The target is a DUF937 domain-containing protein from Alphaproteobacteria.

Target sequence: MSLLDGLKGALGGLVEQAQAQLLPELLSKALASTSLGSLQGLLEKLQASGLGPQVASWLGSGANQPVTAEQIEAALGDTIIGKIASTFNRSPDEVAGFLAAHLPTLINALSPNGTLQPHA

Starting binder sequence: SEAALQAAKEEVDRQLFAVMLAAQDYMRQRNDMIAQVAEAKRTQPRRTARRLERRLERKLGRKYRRIRRSEFRLKREHARLNQ

In silico complex, binder last:
């Protein structure tokens, strides 16, 4: 195994742990300024917008179904994405891409019983 | 003041999100560099491929330490501001 493979394990694991501890808080604060209000509201919006199977897979114990940045943008719309982007001083594309990459893992980690739990 | 404290908390939150984006970019760069090393191992003399691997590992190592230092500093500041 190359040293580059080892570096993937080291940084990926450490950054993922830090994101799991802080990302729910940061995202919840940003969502509080939107019509969604919370991570639960975000999931309900995604479900209502055609991503129900994906959300169900993230809450469940099986493999997480992926989503694309385009699906996130279509489901949430420019106003919600724009407010999240403004909160973090980032572009809407950066936010949509980040959510697409991280929501499946984040929600799965926050739903060990199949339902979303509040962060500590 | 209360307004100044709230502004500081919001700035730290913005910078923590920026660190998370940098970590995502690091993972993409790492995957690209793994592919470069694998290609060099197939097409170049062994010493040449190992020299490339070490150079890329140093580049990734510098970026890793920069991200970790920022994360550590900002997590400490976040805890301080929210005590």
């Amino acid at each position: 195994m190359s040293l580059l493979d080892g570096l993937k394990g080291a940084l990926g694991g450490l950054v993922e742990q830090a994101q799991a501890q802080l990302l729910p808080e940061l995202l919840s604060k940003a969502l509080a300024s939107t019509s969604l209000g919370s991570l639960q509201g975000l999931l309900e919006k995604l479900q209502a917008s055609g991503l129900g199977p994906q959300v169900a897979s993230w809450l469940g114990s099986g493999a997480n179904q992926p989503v694309t940045a385009e699906q996130i943008e279509a489901a949430l719309g420019d106003t919600i994405i724009g407010k999240i982007a403004s909160t973090f001083n980032r572009s809407p594309d950066e936010v949509a891409g980040f959510l697409a990459a991280h929501l499946p893992t984040l929600i799965n980690a926050l739903s060990p019983n199949g339902t979303l739990q509040p962060h500590a | 003041s209360e307004a100044a404290l709230q502004a500081a908390k919001e700035e730290v939150d913005r910078q923590l999100f920026a660190v998370m984006l940098a970590a995502q970019d690091y993972m993409r760069q790492r995957n690209d560099m793994i592919a470069q090393v694998a290609e060099a191992k197939r097409t170049q003399p062994r010493r040449t491929a190992r020299r490339l691997e070490r150079r890329l590992e140093r580049k990734l190592g510098r970026k890793y330490r920069r991200i970790r230092r920022s994360e550590f500093r900002l997590k400490r500041e976040h805890a301080r501001l929210n005590q």

All structures and binding effects described here are computed predictions, and none has been measured in an experiment.

## E39R and H78R

What happens when the binder gains arginines through E39R on helix 1 and H78R on helix 2? Predicted binding is reduced, so the starting design remains the incumbent. Binder H78 hydrogen-bonds to target E25, whereas E39 has no lasting partner. The mutant cannot be placed reliably; disturbing that bond may be the cause, but the two mutations are not separated.

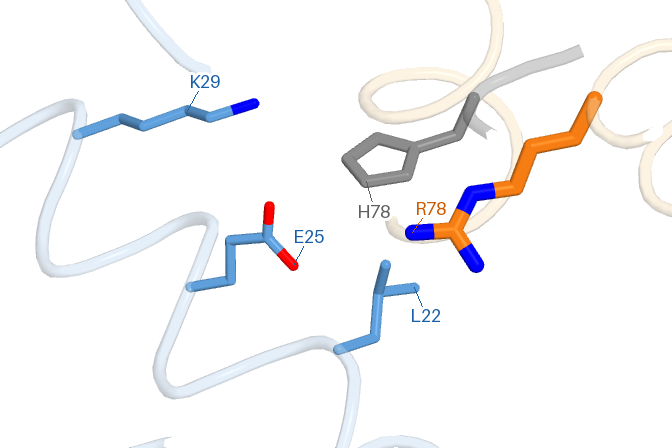
H78R near target L22, E25 and K29, with the old side chain gray, the new one orange and target residues blue. Each close-up shows one of several predicted models, with close polar atoms joined by dashes; the text follows the consensus of the predictions, so the two can differ.

## M20H

How does M20H, on helix 1, fare? It is predicted to be severely damaging. The methionine nestles among target Q19, L22, L23, L26 and F98. The mutant's position is uncertain, but a shorter, polar histidine probably suits this largely hydrophobic patch poorly.

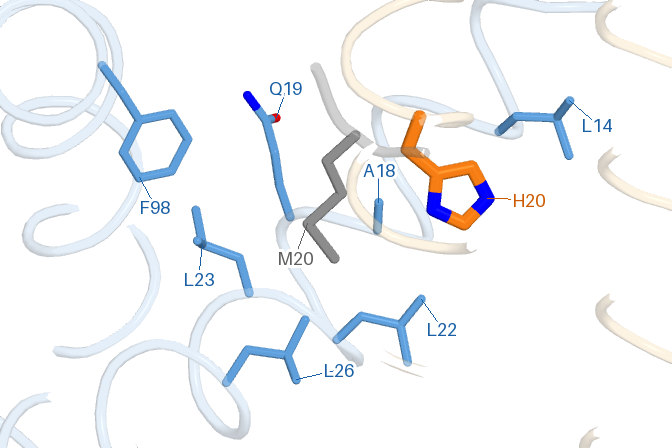
M20H with target Q19, L22, L23, L26 and F98.

## A18I

What does enlarging a helix 1 alanine with A18I do? It is expected to hurt badly. Binder A18 only grazes target R90, and no dependable arrangement emerges with isoleucine. There may be too little room for a branched side chain, though so faint a contact explains little.

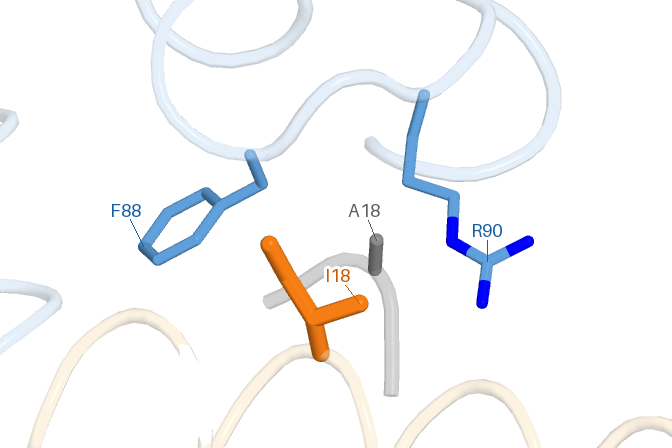
Binder mutation A18I beside target F88 and R90.

## L16F

Does an aromatic ring suit helix 1 in L16F? This mutant underperforms in silico. Binder L16 rests against target L22, and where the phenylalanine would sit is unresolved. Both side chains are hydrophobic, so size or shape is the likelier problem.

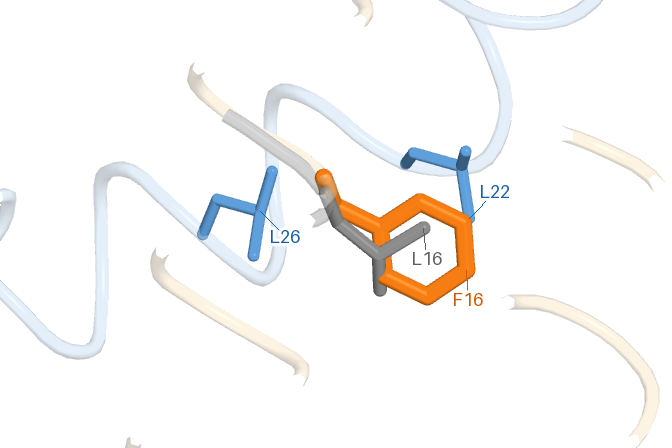
L16F alongside target L22 and L26.

## F17M and I34A

What follows from pairing F17M with I34A on helix 1? Together they are predicted to destabilize the complex. Binder F17 lies against target F88, R90 and F98, while I34 meets target L4. The mutant has no trustworthy placement, and either the missing ring or the shortened side chain could be responsible.

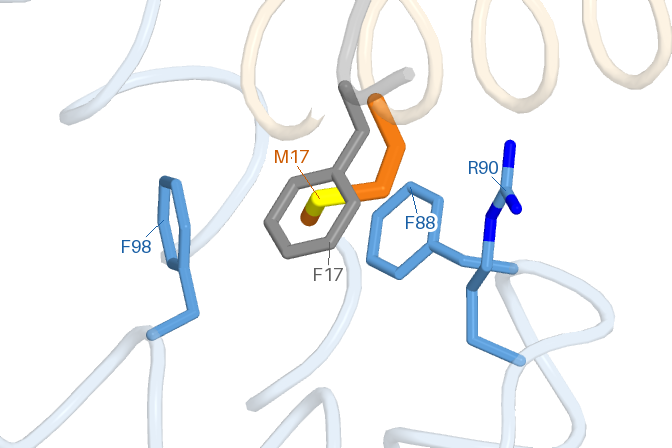
F17M with target F88, R90 and F98.

## Y26L

How does the starting design respond to Y26L on helix 1? Predicted binding is reduced, and the incumbent stays. Binder Y26 contacts target L11. Leucine is a chemically reasonable partner for another leucine, but without a settled structure for the mutant, the contacts do not explain the loss.

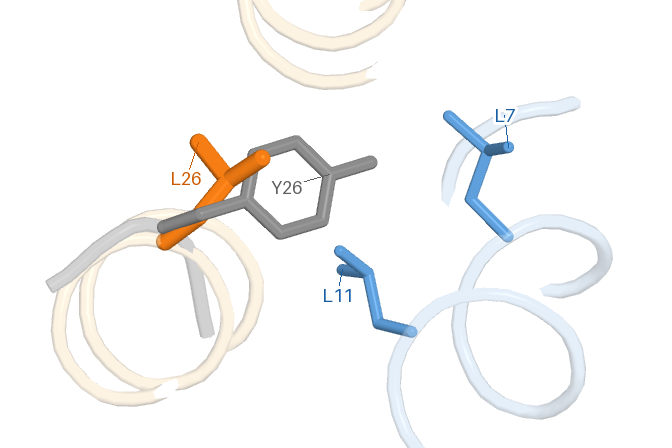
Y26L near target L7 and L11.

## E71F

What if E71F exchanges a charge for a ring on helix 2? The mutation is predicted to stabilize the complex greatly, and this mutant becomes the incumbent. The glutamate meets only target A18, whereas phenylalanine spreads across target V15, A18 and Q19. A broad nonpolar face probably covers this part of the target helix better than a carboxylate, which is costly to bury.

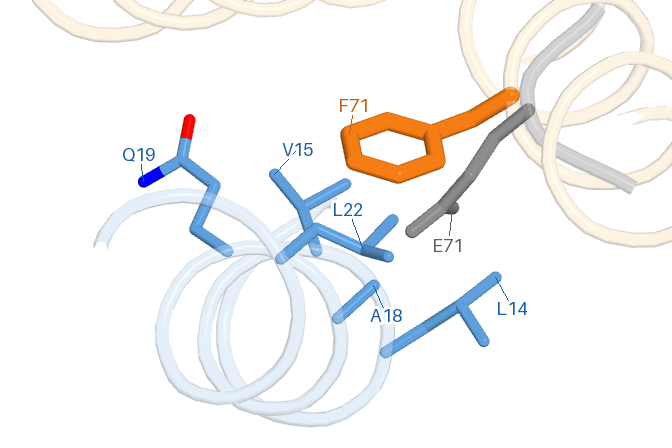
E71F with target L14, V15, A18, Q19 and L22.

## F17R

With F71 in place, what does F17R do on helix 1? Predicted binding is sharply reduced. The mutation removes the ring that joins target F88, R90 and F98, and leaves the binding geometry in doubt. Arginine plausibly sacrifices aromatic packing while bringing a positive charge close to target R90.

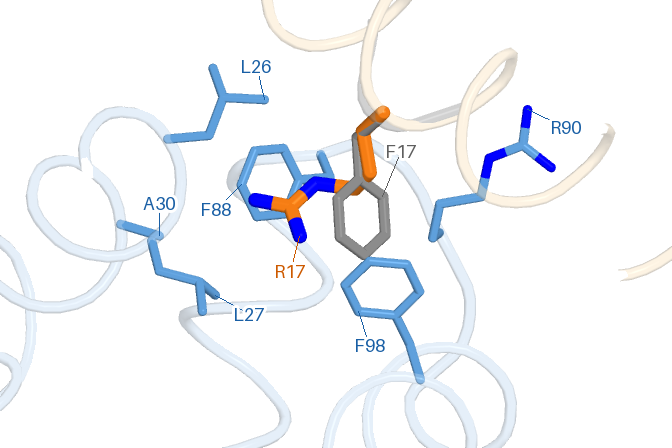
F17R, overlaid on the earlier design's pose, with target L26, F88, R90 and F98.

## M33A

Does trimming helix 1 with M33A matter? It is predicted to be tolerated, with essentially no change, and the incumbent keeps M33. The methionine has no persistent target contact and the alanine merely brushes target L4, suggesting that this position adds little to the interface.

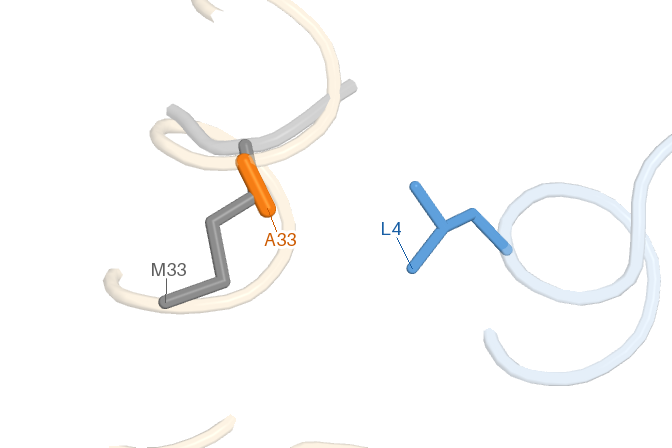
M33A beside target L4.

## D13N and Q24A

What comes of altering two polar helix 1 residues with D13N and Q24A? The pair is expected to hurt severely. In the incumbent, D13 touches target L26 and forms a salt bridge with target K29, while Q24 hydrogen-bonds to target H102. The mutant's fit is unclear, but asparagine lacks the charge and alanine lacks the amide. Either loss, or both, could matter.

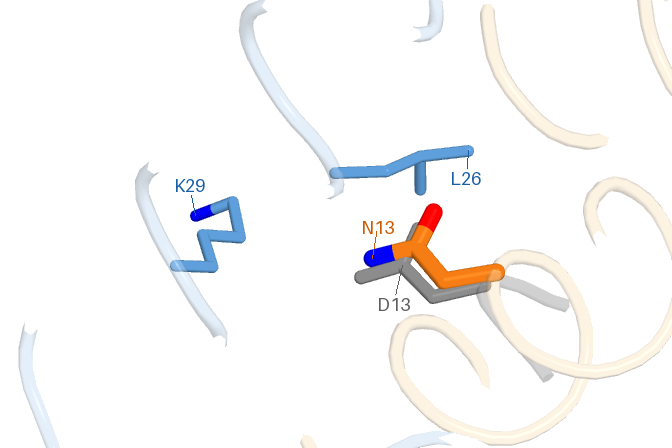
D13N with target L26 and K29.

## F71I

How does isoleucine compare with phenylalanine in F71I, on helix 2? It underperforms in silico, so F71 stays. Where the ring covers target V15, A18 and Q19, isoleucine only skims V15 and A18. Hydrophobic character alone seems insufficient without the ring's reach and breadth.

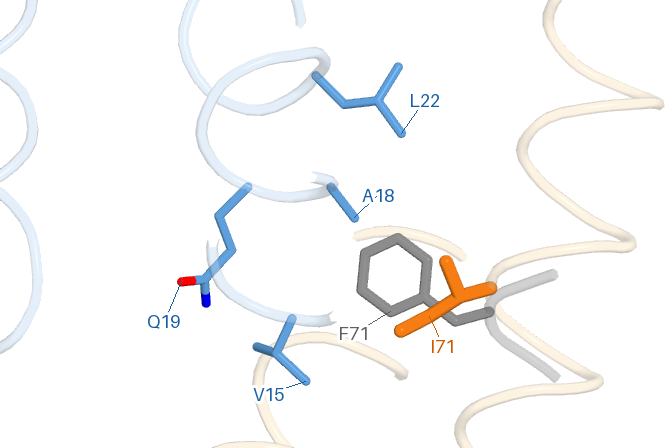
F71I near target V15, A18, Q19 and L22.

## M20V

What is the effect of a compact, branched residue on helix 1 in M20V? It is predicted to destabilize the complex strongly. Valine gives up methionine's contacts with target Q19, L22, L23, L26 and F98, and scarcely reaches target A18. Binder L21 also loses target E94, and F71 trades target V15 and Q19 for L14. Taken with M20H, this suggests that the site needs both length and nonpolar character.

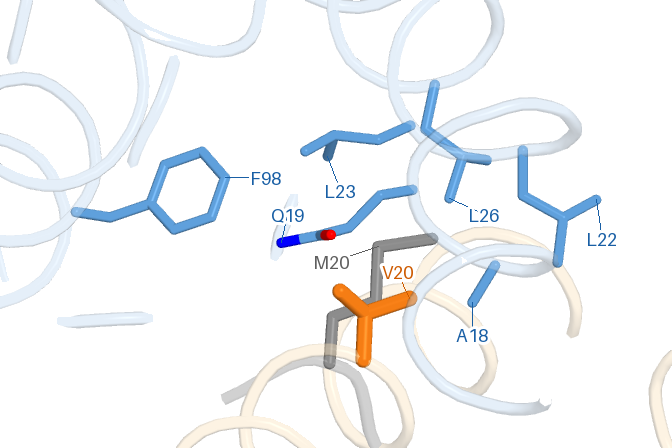
M20V with target A18, Q19, L22, L23, L26 and F98.

## R14F

Does helix 1 favor arginine or phenylalanine when R14F is tried? The mutation is predicted to be highly damaging. Binder R14 leans on target F88, and although two rings could pair in principle, the mutant yields no convincing arrangement. Arginine's flexibility or charge may matter, but the contacts leave the reason open.

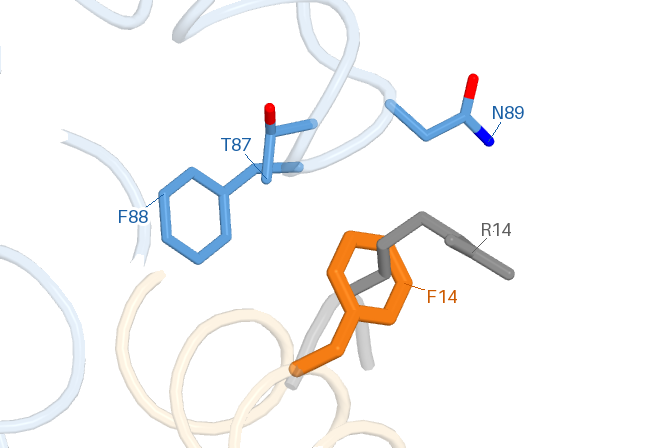
R14F beside target T87, F88 and N89.

## A23M and R30L

What do A23M and R30L do together on helix 1? Predicted binding is improved, and both enter the incumbent. Binder A23 meets only target L11, whereas methionine extends to L14 and V15 as well. Binder L30 gives up arginine's hydrogen bonds to the backbone of target L7 and K8, but lies against both residues. Greater nonpolar coverage may explain the gain, though this mutant cannot divide the credit.

Elsewhere, binder M20 exchanges target Q19 and L26 for A18, and F71 loses target V15. Binder Q24 gains a contact with target A101 and a hydrogen bond to the backbone of target G97.

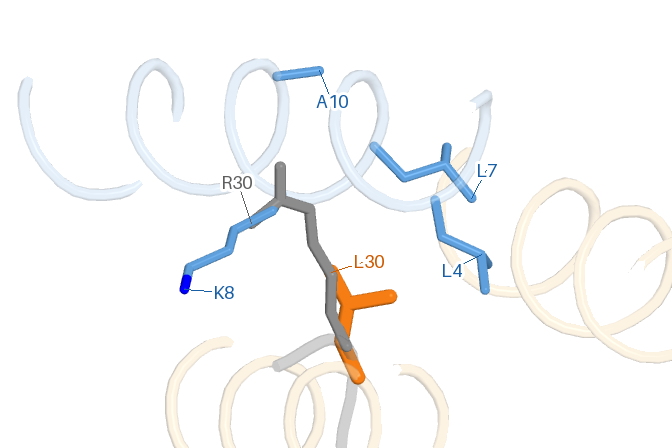
R30L with target L4, L7, K8 and A10.

## F17I and M23A

How does the incumbent take F17I combined with the reversal M23A, both on helix 1? The mutant underperforms by a wide margin in silico. Isoleucine keeps target F88 and F98 but swaps R90 for L26, and alanine hardly reaches target L11 and V15. Binder Y64 and R68 lose target L14, and L21 loses target E94, although Q24 gains a hydrogen bond to target H102. Thinner packing is a likely cause, with neither mutation singled out.

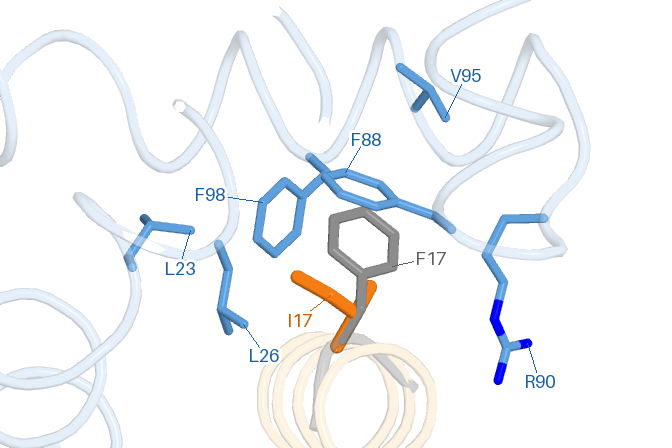
F17I among target L26, F88, R90 and F98.

## Y26L alongside M23, L30 and F71

What does Y26L do on helix 1 of the present incumbent? Here it is predicted to be advantageous, and it is kept. Leucine holds the tyrosine's contact with target L11, so the differences lie elsewhere. Binder M23 gains target A18, L30 gains target L11, and K75 trades a hydrogen bond to target Q17 for contact with L22, while Y64 loses target L14. Since the same mutation is expected to hurt the starting design, the smaller residue may help only when its neighbors can close around the target helix.

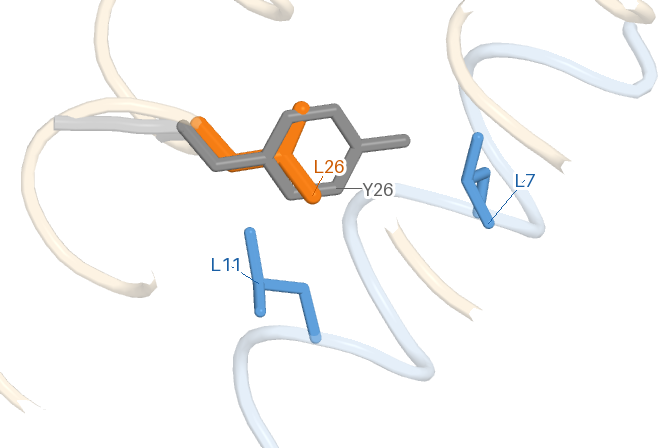
Y26L shown with target L7 and L11.

## What the predictions favor

The best design overall carries A23M, Y26L, R30L and E71F. It far outperforms the start in silico, and its interface is predicted with confidence.

Final binder sequence: SEAALQAAKEEVDRQLFAVMLAMQDLMRQLNDMIAQVAEAKRTQPRRTARRLERRLERKLGRKYRRIRRSFFRLKREHARLNQ

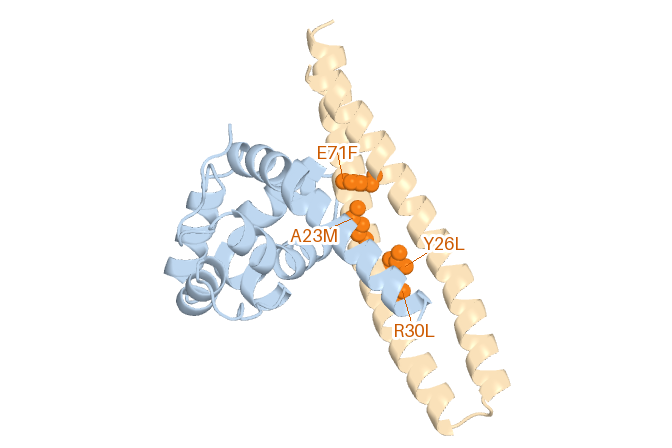
The final complex, with the target pale blue, the binder pale orange and side chains that differ from the start as orange spheres.

The predictions favor broad hydrophobic coverage of the target's helical stretch from L7 to L22. Binder M23 and L30, introduced together, supply it on helix 1, and leucine at binder position 26 is favored once they and F71 are present. Position 71 prefers an aromatic ring to glutamate or isoleucine; in the final complex it meets target L14, Q17, A18 and L22.

Around target F88 and F98, the favored binder keeps an aromatic F17 and a long, nonpolar M20, flanked by R14, L16 and a small A18. It also retains polar partners: D13 for target K29, H78 for target E25, and Q24 near target A101, although these are tested only in paired mutations. Binder position 33 appears to matter little.

The changes to avoid, by these predictions, are a positive charge at binder position 17, a short or polar residue at 20, extra bulk at 18, and phenylalanine at 14 or 16. Nonpolar side chains are expected to help only where their length and shape match the target surface.